# Nanobody mutations against a Streptomyces helix-turn-helix regulator

The site on this Streptomyces helix-turn-helix transcriptional regulator poses a problem of mixed chemistry. Aromatic and aliphatic side chains lie among arginines and glutamates on a largely helical surface, so a binder has to cover nonpolar groups while accommodating the charges beside them. All structures and binding effects described here are computed, and none has been measured.

Target sequence: MTATVQPTLDGTISRNVRARRIARGWTQEEAGRYFGELTGAPWSNAVWSAAERQTRPRDWTATEIALLSRLFACQIGDLFQPETPIPTCPTCGQEVPR

Starting nanobody (VHH): QVQLVESGGGLVQAGGSLRLSCAASGNLSDINYAGWYRQTPGSQRELVATIFLLLGRFAGNTNYVDSVKGRFTISGDNAKNTVYLQMSSLKPEDTAVYYCNLEGFDLLSLSSDNYWGQGTQVTVSS

A model of the two together, with the target as the first chain:
């Protein structure tokens, strides 16, 4: 069986992470810094950027996934769904309380 | 558990200023966002401003809805576990009940949590 390009769970997480960073108005440098503080190990702009862009396969650890949920205040399962915009009021366009 | 107490609302003339305070009690270690929302009768609560927390401390990254940019400032005091909304150049359309919100993610239960205050009325007369 030959390997082909397939959507991966790690790739799905990376796309969701990018969407949520953008929705928060954060730069990649800021996101890497915040996440690095949560993980206890430095995450440079370049490391964060590579994780977001899927320029090569990236394996997210269980601990990292949980900390991403904390960083973005979302459910674990949200990170595994196809990219979803942050919920907003359809009439006014503002974020609604969850 | 986290409990929130808002204060600082009241009646003010257009062009005036108020400072809202939201004192939080309890463990804030899993809280990543604090914010102020406002609501008028018949409408959903709308976001006004947020401030980011990291490891239970205010980190200073802030966001505002466009209608308040340049007039309102959100800030936090780590020693008092208190978030503030400094409102200046107030307009009648800023009249609303203002709610403090803390949002976080509990690593033990793997679920997000939201905490709300009781609300404080701000009335801006023309």
């Amino acid at each position: 069986m030959t390997a082909t390009v397939q959507p991966t769970l790690d790739g799905t997480i990376s796309r969701n992470v990018r969407a949520r960073r953008i929705a928060r108005g954060w730069t990649q440098e800021e996101a890497g810094r915040y996440f690095g503080e949560l993980t206890g190990a430095p995450w440079s702009n370049a490391v964060w950027s590579a994780a977001e862009r899927q320029t090569r396969p990236r394996d997210w650890t269980a601990t990292e996934i949980a900390l991403l949920s904390r960083l973005f205040a979302c459910q674990i399962g949200d990170l595994f769904q196809p990219e979803t915009p942050i919920p907003t009021c359809p009439t006014c366009g503002q974020e609604v309380p969850r | 558990q986290v409990q929130l107490v808002e204060s600082g609302g009241g009646l003010v003339q257009a062009g005036g200023s108020l400072r809202l305070s939201c004192a939080a009690s309890g463990n804030l270690s899993d809280i990543n966002y604090a914010g102020w929302y406002r609501q008028t009768p018949g409408s959903q609560r709308e976001l006004v401003a947020t401030i980011f927390l990291l490891l239970g401390r205010f980190a200073g990254n802030t966001n505002y809805v466009d209608s308040v940019k340049g007039r309102f400032t959100i800030s936090g005091d780590n020693a008092k576990n208190t978030v503030y909304l400094q409102m200046s150049s107030l307009k009648p359309e800023d009249t609303a009940v203002y709610y403090c919100n803390l949002e976080g993610f509990d690593l033990l239960s793997l679920s997000s949590d939201n905490y709300w205050g009781q609300g404080t009325q701000v009335t801006v007369s023309s």

Residues are numbered sequentially along each chain, not by an antibody scheme. Every mutation is in the nanobody, and each step is made on, and compared with, the best design so far, called the current lead.

At the outset, the nanobody's CDR1 meets target Arg24 and the stretch from Arg70 to Ala73. CDR2 covers target Trp26, Tyr34, Glu37 and Leu38, while CDR3 lies against target residues between Ala66 and Ile76.

## Step 1: Asn32Asp

Asn32Asp in CDR1 is predicted to weaken binding. Asn32 rests against target Arg70, so an acid might seem a natural partner, yet the model cannot place the variant reliably. The loss of the amide's hydrogen-bond donor may matter more than the added charge. The starting design remains the current lead.

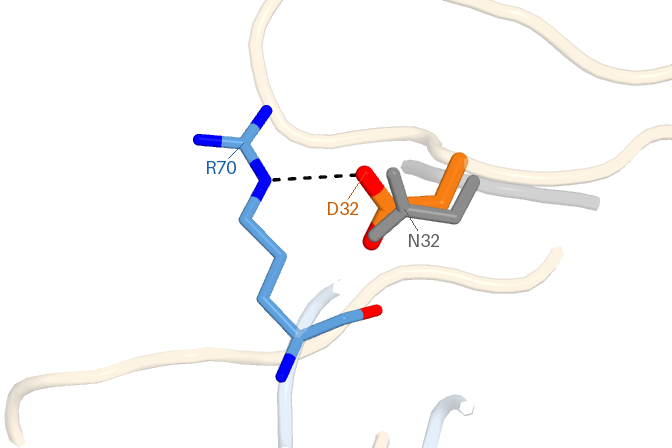
Asn32Asp beside target Arg70, with the old side chain in gray, the new one in orange and the target in blue. Only one of the repeated predictions is pictured each time, with dashes for its possible hydrogen bonds; the text counts only contacts that most of the models share.

## Step 2: Ser109Thr

Ser109Thr in CDR3 ranks better and is carried forward. Neither serine nor threonine makes lasting contact with the target, although nanobody Tyr33 now also packs against target Phe72. The branched side chain may influence the loop's shape, but the contacts at this position do not explain the gain.

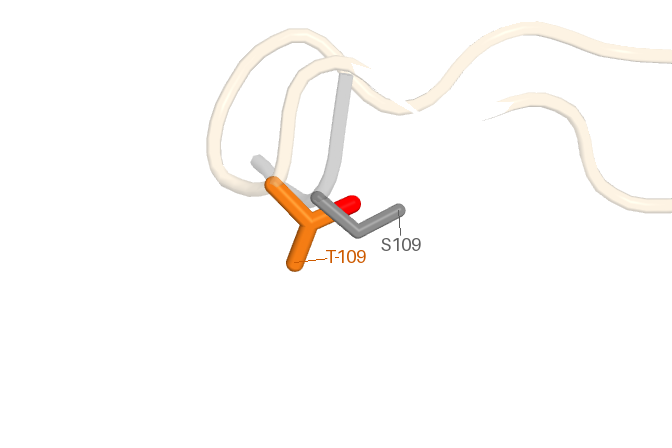
Ser109Thr, with no target residue near enough to be drawn.

## Step 3: Leu107Glu

Leu107Glu in CDR3 is predicted to impair binding severely and is dropped. Leucine sits on target Ala66, Leu67 and Arg70, whereas the glutamate variant has no dependable binding geometry. Despite the arginine, this patch is largely nonpolar, and burying a carboxylate there probably carries a high desolvation cost.

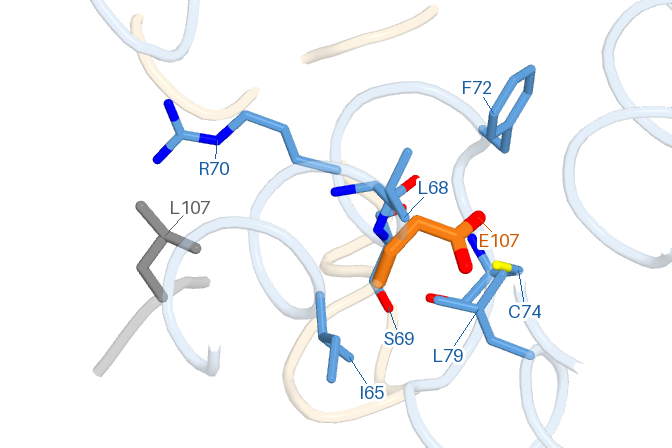
Leu107Glu laid onto the earlier design's pose, with target residues including Leu68, Ser69, Arg70 and Phe72.

## Step 4: Tyr33Lys

With Tyr33Lys in CDR1, the nanobody is predicted to bind worse, so tyrosine stays. Tyr33 packs against target Arg24, Phe72 and Ala73, and hydrogen-bonds to Arg24 and the Leu71 backbone. Lysine keeps none of this. Nanobody Asn32 gains a hydrogen bond to the target's Arg70 backbone, but nanobody Phe52 and Glu103 lose their packing on target Leu71 and Ala73, respectively. A flexible cation seems a poor substitute for a broad ring.

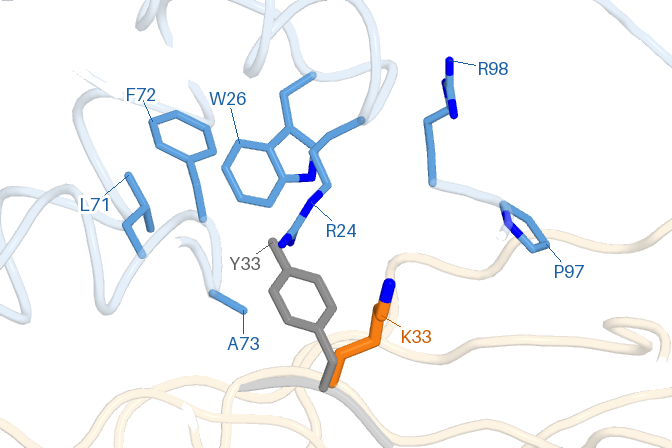
Tyr33Lys among target residues including Arg24, Trp26, Leu71, Phe72 and Ala73.

## Step 5: Leu108Asp and Asp113Leu

Together, Leu108Asp and Asp113Leu in CDR3 are predicted to improve binding, and both enter the current lead. Neither position engages the target steadily, before or after. Elsewhere, nanobody Asp30 settles against target Arg70, and nanobody Glu103 leaves target Ala73. The pair relocates a charge and a hydrophobic group within the loop, so the benefit is presumably indirect and cannot be assigned to either one.

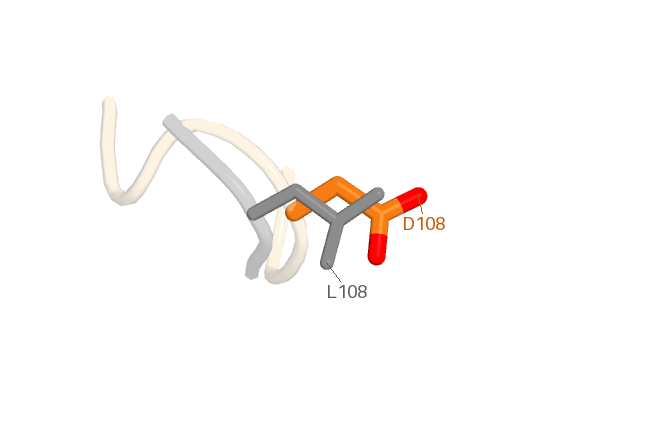
Leu108Asp, with no target residue within drawing range.

## Step 6: Leu55Phe and Asp106Ser

Leu55Phe in CDR2 and Asp106Ser in CDR3 jointly strengthen predicted binding and are kept. Leu55 only grazes target Glu37 and Leu38, whereas the larger phenylalanine packs against both. Serine gives up Asp106's marginal contact with target Arg70.

The surroundings adjust too. Nanobody Ala59 meets target Tyr34, framework Asn61 hydrogen-bonds to target Glu30, and nanobody Glu103 forms a salt bridge with target Arg24. In exchange, nanobody Asp30 leaves target Arg70, Tyr33 loses its hydrogen bond to target Arg24, and Leu54 leaves target Tyr34. Fuller packing by the ring is a plausible contributor, although this step does not isolate it.

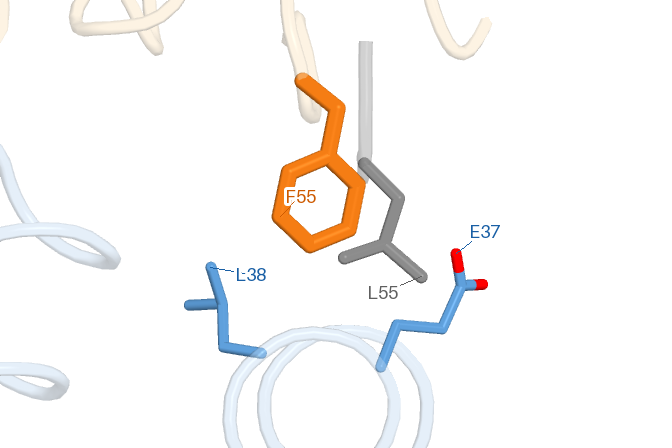
Leu55Phe against target Glu37 and Leu38.

## Step 7: Gly104Ala

Gly104Ala in CDR3 ranks much worse and is not kept. Glycine just brushes target Ala73, and alanine makes no persistent contact. So small a loss hardly explains the outcome. The loop may need a backbone conformation that favors glycine, or may lack room for even a methyl group.

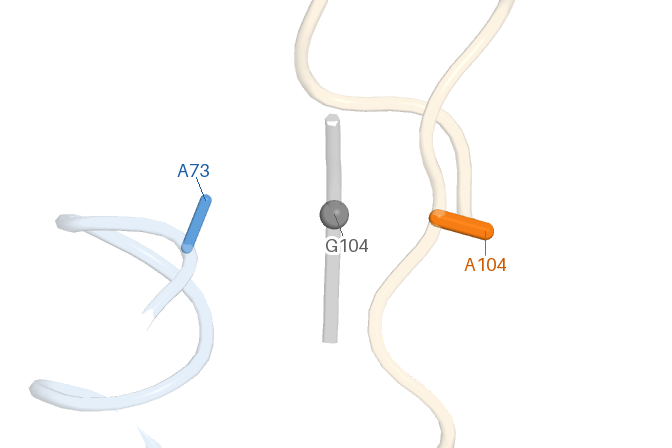
Gly104Ala near target Ala73.

## Step 8: Phe105Val

Phe105Val in CDR3 makes the nanobody far less likely to bind, by the model, and is discarded. The ring lies across target Ser69, Arg70 and Ile76, and with valine the docking becomes uncertain. Valine is also hydrophobic, which suggests that the position needs phenylalanine's reach and flat face as well.

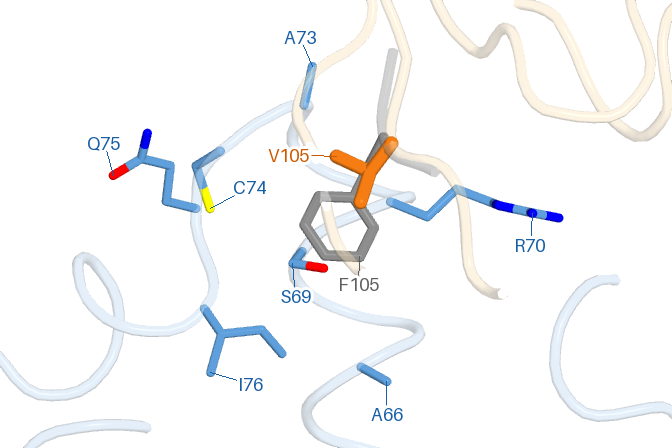
Phe105Val with target residues including Ser69, Arg70, Cys74 and Ile76.

## Step 9: Asn101Tyr and Phe105Leu

The CDR3 pair Asn101Tyr and Phe105Leu is predicted to weaken binding greatly, and the current lead stands. Asn101 has no regular target partner, Phe105 packs on target Ser69, Arg70 and Ile76, and the double mutant yields no trustworthy complex. Losing the ring would fit the valine result, but the bulky tyrosine could also disturb the base of the loop.

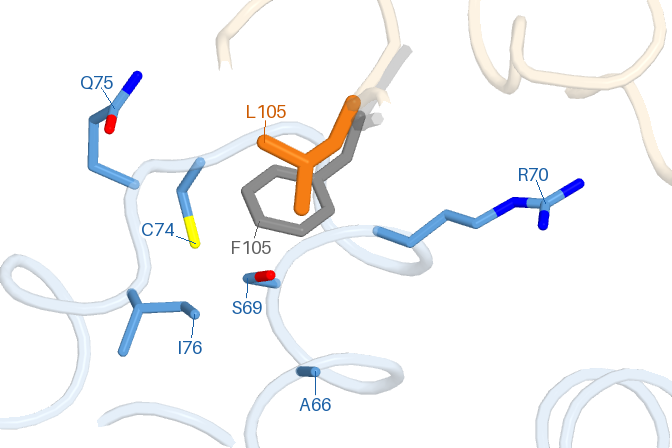
Phe105Leu with target residues including Ala66, Ser69, Arg70 and Ile76.

## Step 10: Asn32Asp and Ala59Ile

Combining Asn32Asp in CDR1 with Ala59Ile in CDR2 ranks far worse, and neither is adopted. In the current lead these positions touch target Arg70 and Tyr34, respectively, while the variant cannot be positioned with confidence. Aspartate was already unfavorable in an earlier background. Isoleucine may add crowding at target Tyr34, but its own effect is unknown.

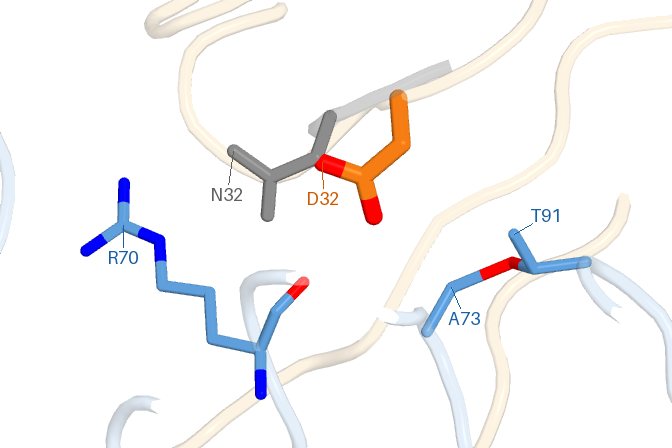
Asn32Asp with target Arg70, Ala73 and Thr91.

## Step 11: Asn32Phe and Tyr33Asn

Asn32Phe with Tyr33Asn sharply impairs predicted binding and is set aside. In the current lead, Asn32 touches target Arg70, and Tyr33 spans target Arg24, Trp26, Leu71, Phe72 and Ala73. Once the ring moves one place along CDR1, the model finds no convincing arrangement. Bulk at position 32, lost packing at 33, or both could be responsible.

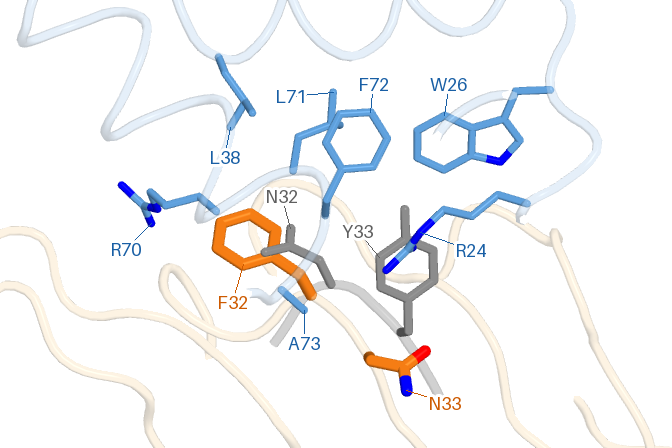
Asn32Phe and Tyr33Asn with target residues including Arg24, Trp26, Arg70, Leu71 and Phe72.

## Step 12: Leu107Asp

Leu107Asp is predicted to bind much worse, so leucine is retained. Its packing on target Ala66, Leu67 and Arg70 gives way to an unresolved binding mode. Acids of both lengths have now fared badly, which supports the inference that this patch prefers nonpolar cover to a countercharge.

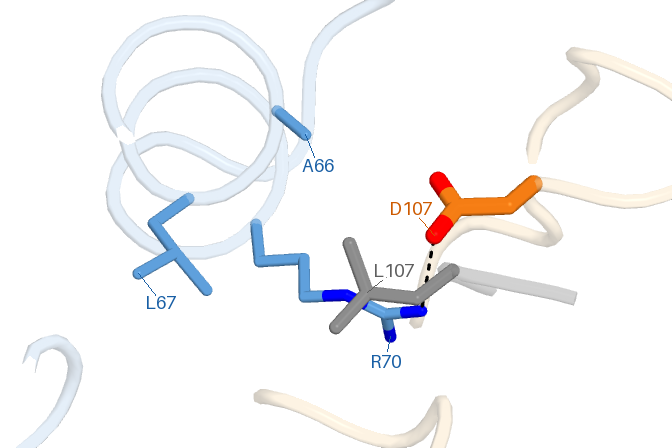
Leu107Asp beside target Ala66, Leu67 and Arg70.

## Step 13: Gly104Asp

Gly104Asp causes a large drop in predicted binding and is rejected. Glycine's light touch on target Ala73 is replaced by a complex too uncertain to interpret. Since neutral alanine is also poorly tolerated, the likelier problem is having a side chain here at all, with charge as a possible extra cost.

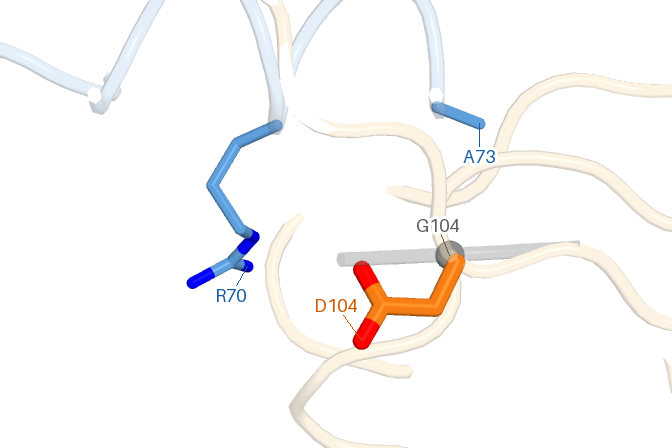
Gly104Asp laid onto the earlier design's pose, near target Arg70 and Ala73.

## Step 14: Phe55Leu and Phe105His

Phe55Leu and Phe105His together rank far below the current lead, which keeps both phenylalanines. Leucine holds target Leu38 but loses Glu37. Histidine keeps target Ser69 and reaches Gln75, but gives up Arg70 and Ile76.

The nanobody also shifts on the target. Its Tyr33 regains the hydrogen bond to target Arg24 and its Leu54 returns to target Tyr34, but Tyr33 no longer packs on target Trp26, Leu71 or Phe72. The smaller, more polar ring at 105 may anchor CDR3 poorly, though the two mutations cannot be separated.

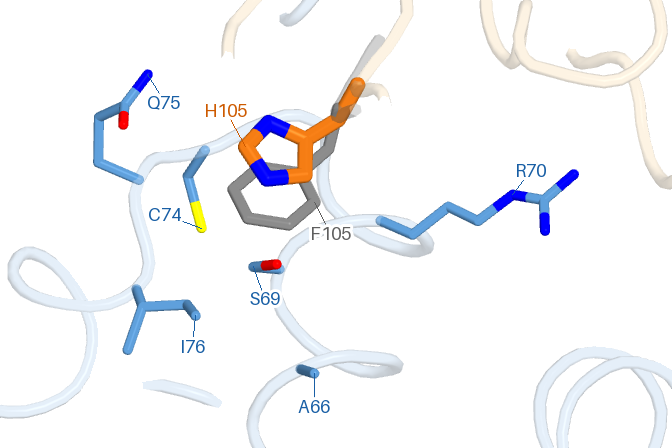
Phe105His with target residues including Ser69, Arg70, Gln75 and Ile76.

## Step 15: Phe52Glu and Leu54Ile

By the model, Phe52Glu with Leu54Ile in CDR2 is much less likely to bind, and the pair goes no further. Phe52 nestles against target Trp26, Tyr34 and Leu71, and Leu54 against target Glu37 and Leu38. No credible pose emerges for the variant. Putting a charge into an aromatic cluster is the more obvious suspect, but isoleucine's altered branching may contribute.

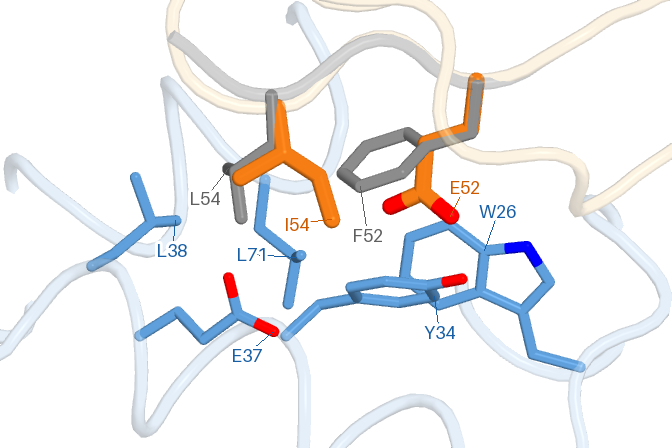
Phe52Glu and Leu54Ile laid onto the earlier design's pose, with target Trp26, Tyr34, Glu37, Leu38 and Leu71.

## Step 16: Tyr33Asp

Tyr33Asp is predicted to weaken binding and is not carried forward. Aspartate forms a salt bridge with target Arg24 but surrenders tyrosine's extensive packing and its hydrogen bond to the target's Leu71 backbone. Nanobody Asn32 picks up hydrogen bonds to the backbone of target Arg70 and Leu71, and Leu54 regains target Tyr34. Meanwhile, nanobody Phe52 loses target Leu71, and Ala59 and Asn61 lose target Tyr34. With either charge ranking worse at position 33, the ring's coverage appears to matter more than ion pairing.

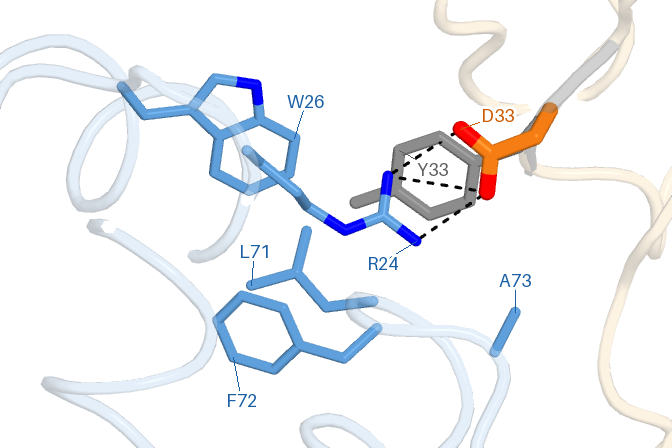
Tyr33Asp among target Arg24, Trp26, Leu71, Phe72 and Ala73.

## Step 17: Asn32Ser

Asn32Ser is predicted to strengthen binding greatly and joins the current lead. Where asparagine simply leans on target Arg70, serine hydrogen-bonds to that residue's backbone, and nanobody Asp30 packs against Arg70 again. A short, neutral hydroxyl probably fits close to the main chain more easily than an amide does. This agrees with the results for aspartate, which cannot donate such a bond, and for the pair containing bulky phenylalanine.

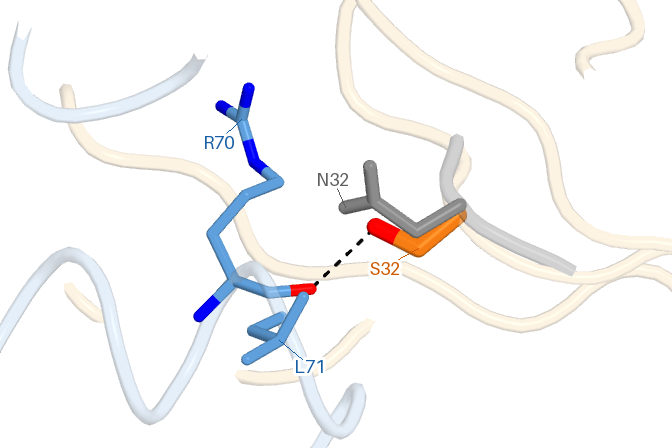
Asn32Ser beside target Arg70 and Leu71.

## Step 18: Glu103Gln

Glu103Gln in CDR3 leaves predicted binding about the same, and the current lead keeps glutamate. The salt bridge to target Arg24 becomes a hydrogen bond to the same residue. A polar partner thus seems sufficient, with little net benefit from the charge.

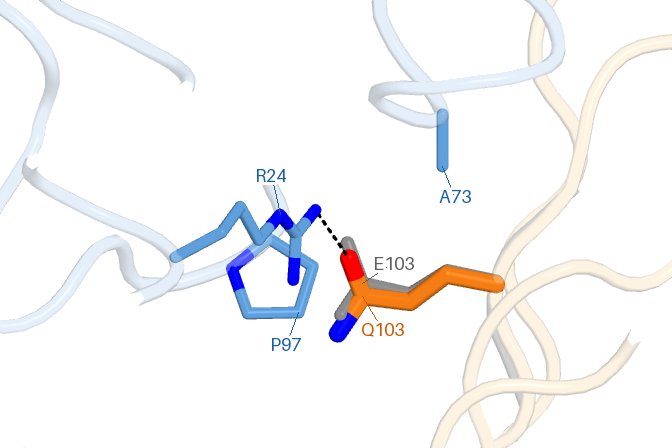
Glu103Gln with target Arg24, Ala73 and Pro97.

## The final design

The best design overall is the one from step 17. It carries Asn32Ser, Leu55Phe, Asp106Ser, Leu108Asp, Ser109Thr and Asp113Leu, ranks far better than the start, and has a confidently predicted interface.

Final sequence: QVQLVESGGGLVQAGGSLRLSCAASGNLSDISYAGWYRQTPGSQRELVATIFLLFGRFAGNTNYVDSVKGRFTISGDNAKNTVYLQMSSLKPEDTAVYYCNLEGFSLDTLSSLNYWGQGTQVTVSS

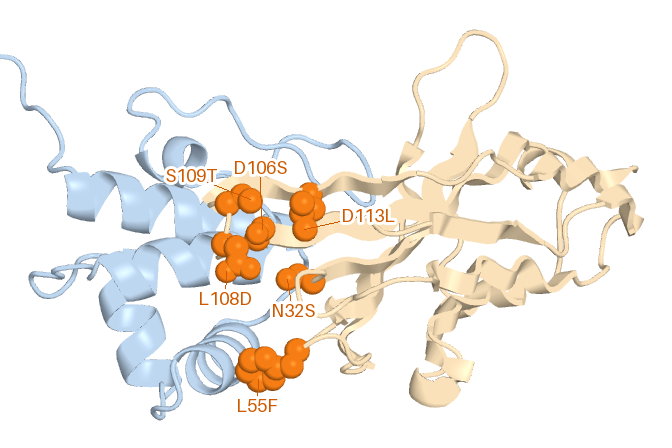
The final complex, with the target in pale blue, the nanobody in pale orange and the side chains that differ from the start as orange spheres.

## What the target wants from a binder

The predictions favor broad hydrophobic side chains at the core of the interface. Nanobody Tyr33 covers target Arg24, Trp26, Phe72 and Ala73, while Phe105 and Leu107 cover the surface formed by target Ala66, Leu67, Ser69, Arg70 and Ile76. In CDR2, Phe52 meets target Trp26, Tyr34 and Leu71, and Leu54 and Phe55 lie on target Glu37 and Leu38, although these positions were only changed in pairs.

Around that core, the model prefers a small hydrogen-bond donor at nanobody position 32 for the target's Arg70 backbone, glycine at 104, and either glutamate or glutamine at 103 for target Arg24. Nanobody Asp30 supplies a salt bridge to target Arg70, and Asn61 and Ser112 hydrogen-bond to target Glu30 and Gln75, respectively, though none was varied. CDR3 positions without steady target contact can also influence the ranking.

The predictions argue against placing acids at nanobody positions 32, 33, 104 or 107 merely because an arginine is near. They also disfavor lysine at 33, a smaller side chain at 105, and added bulk at 104.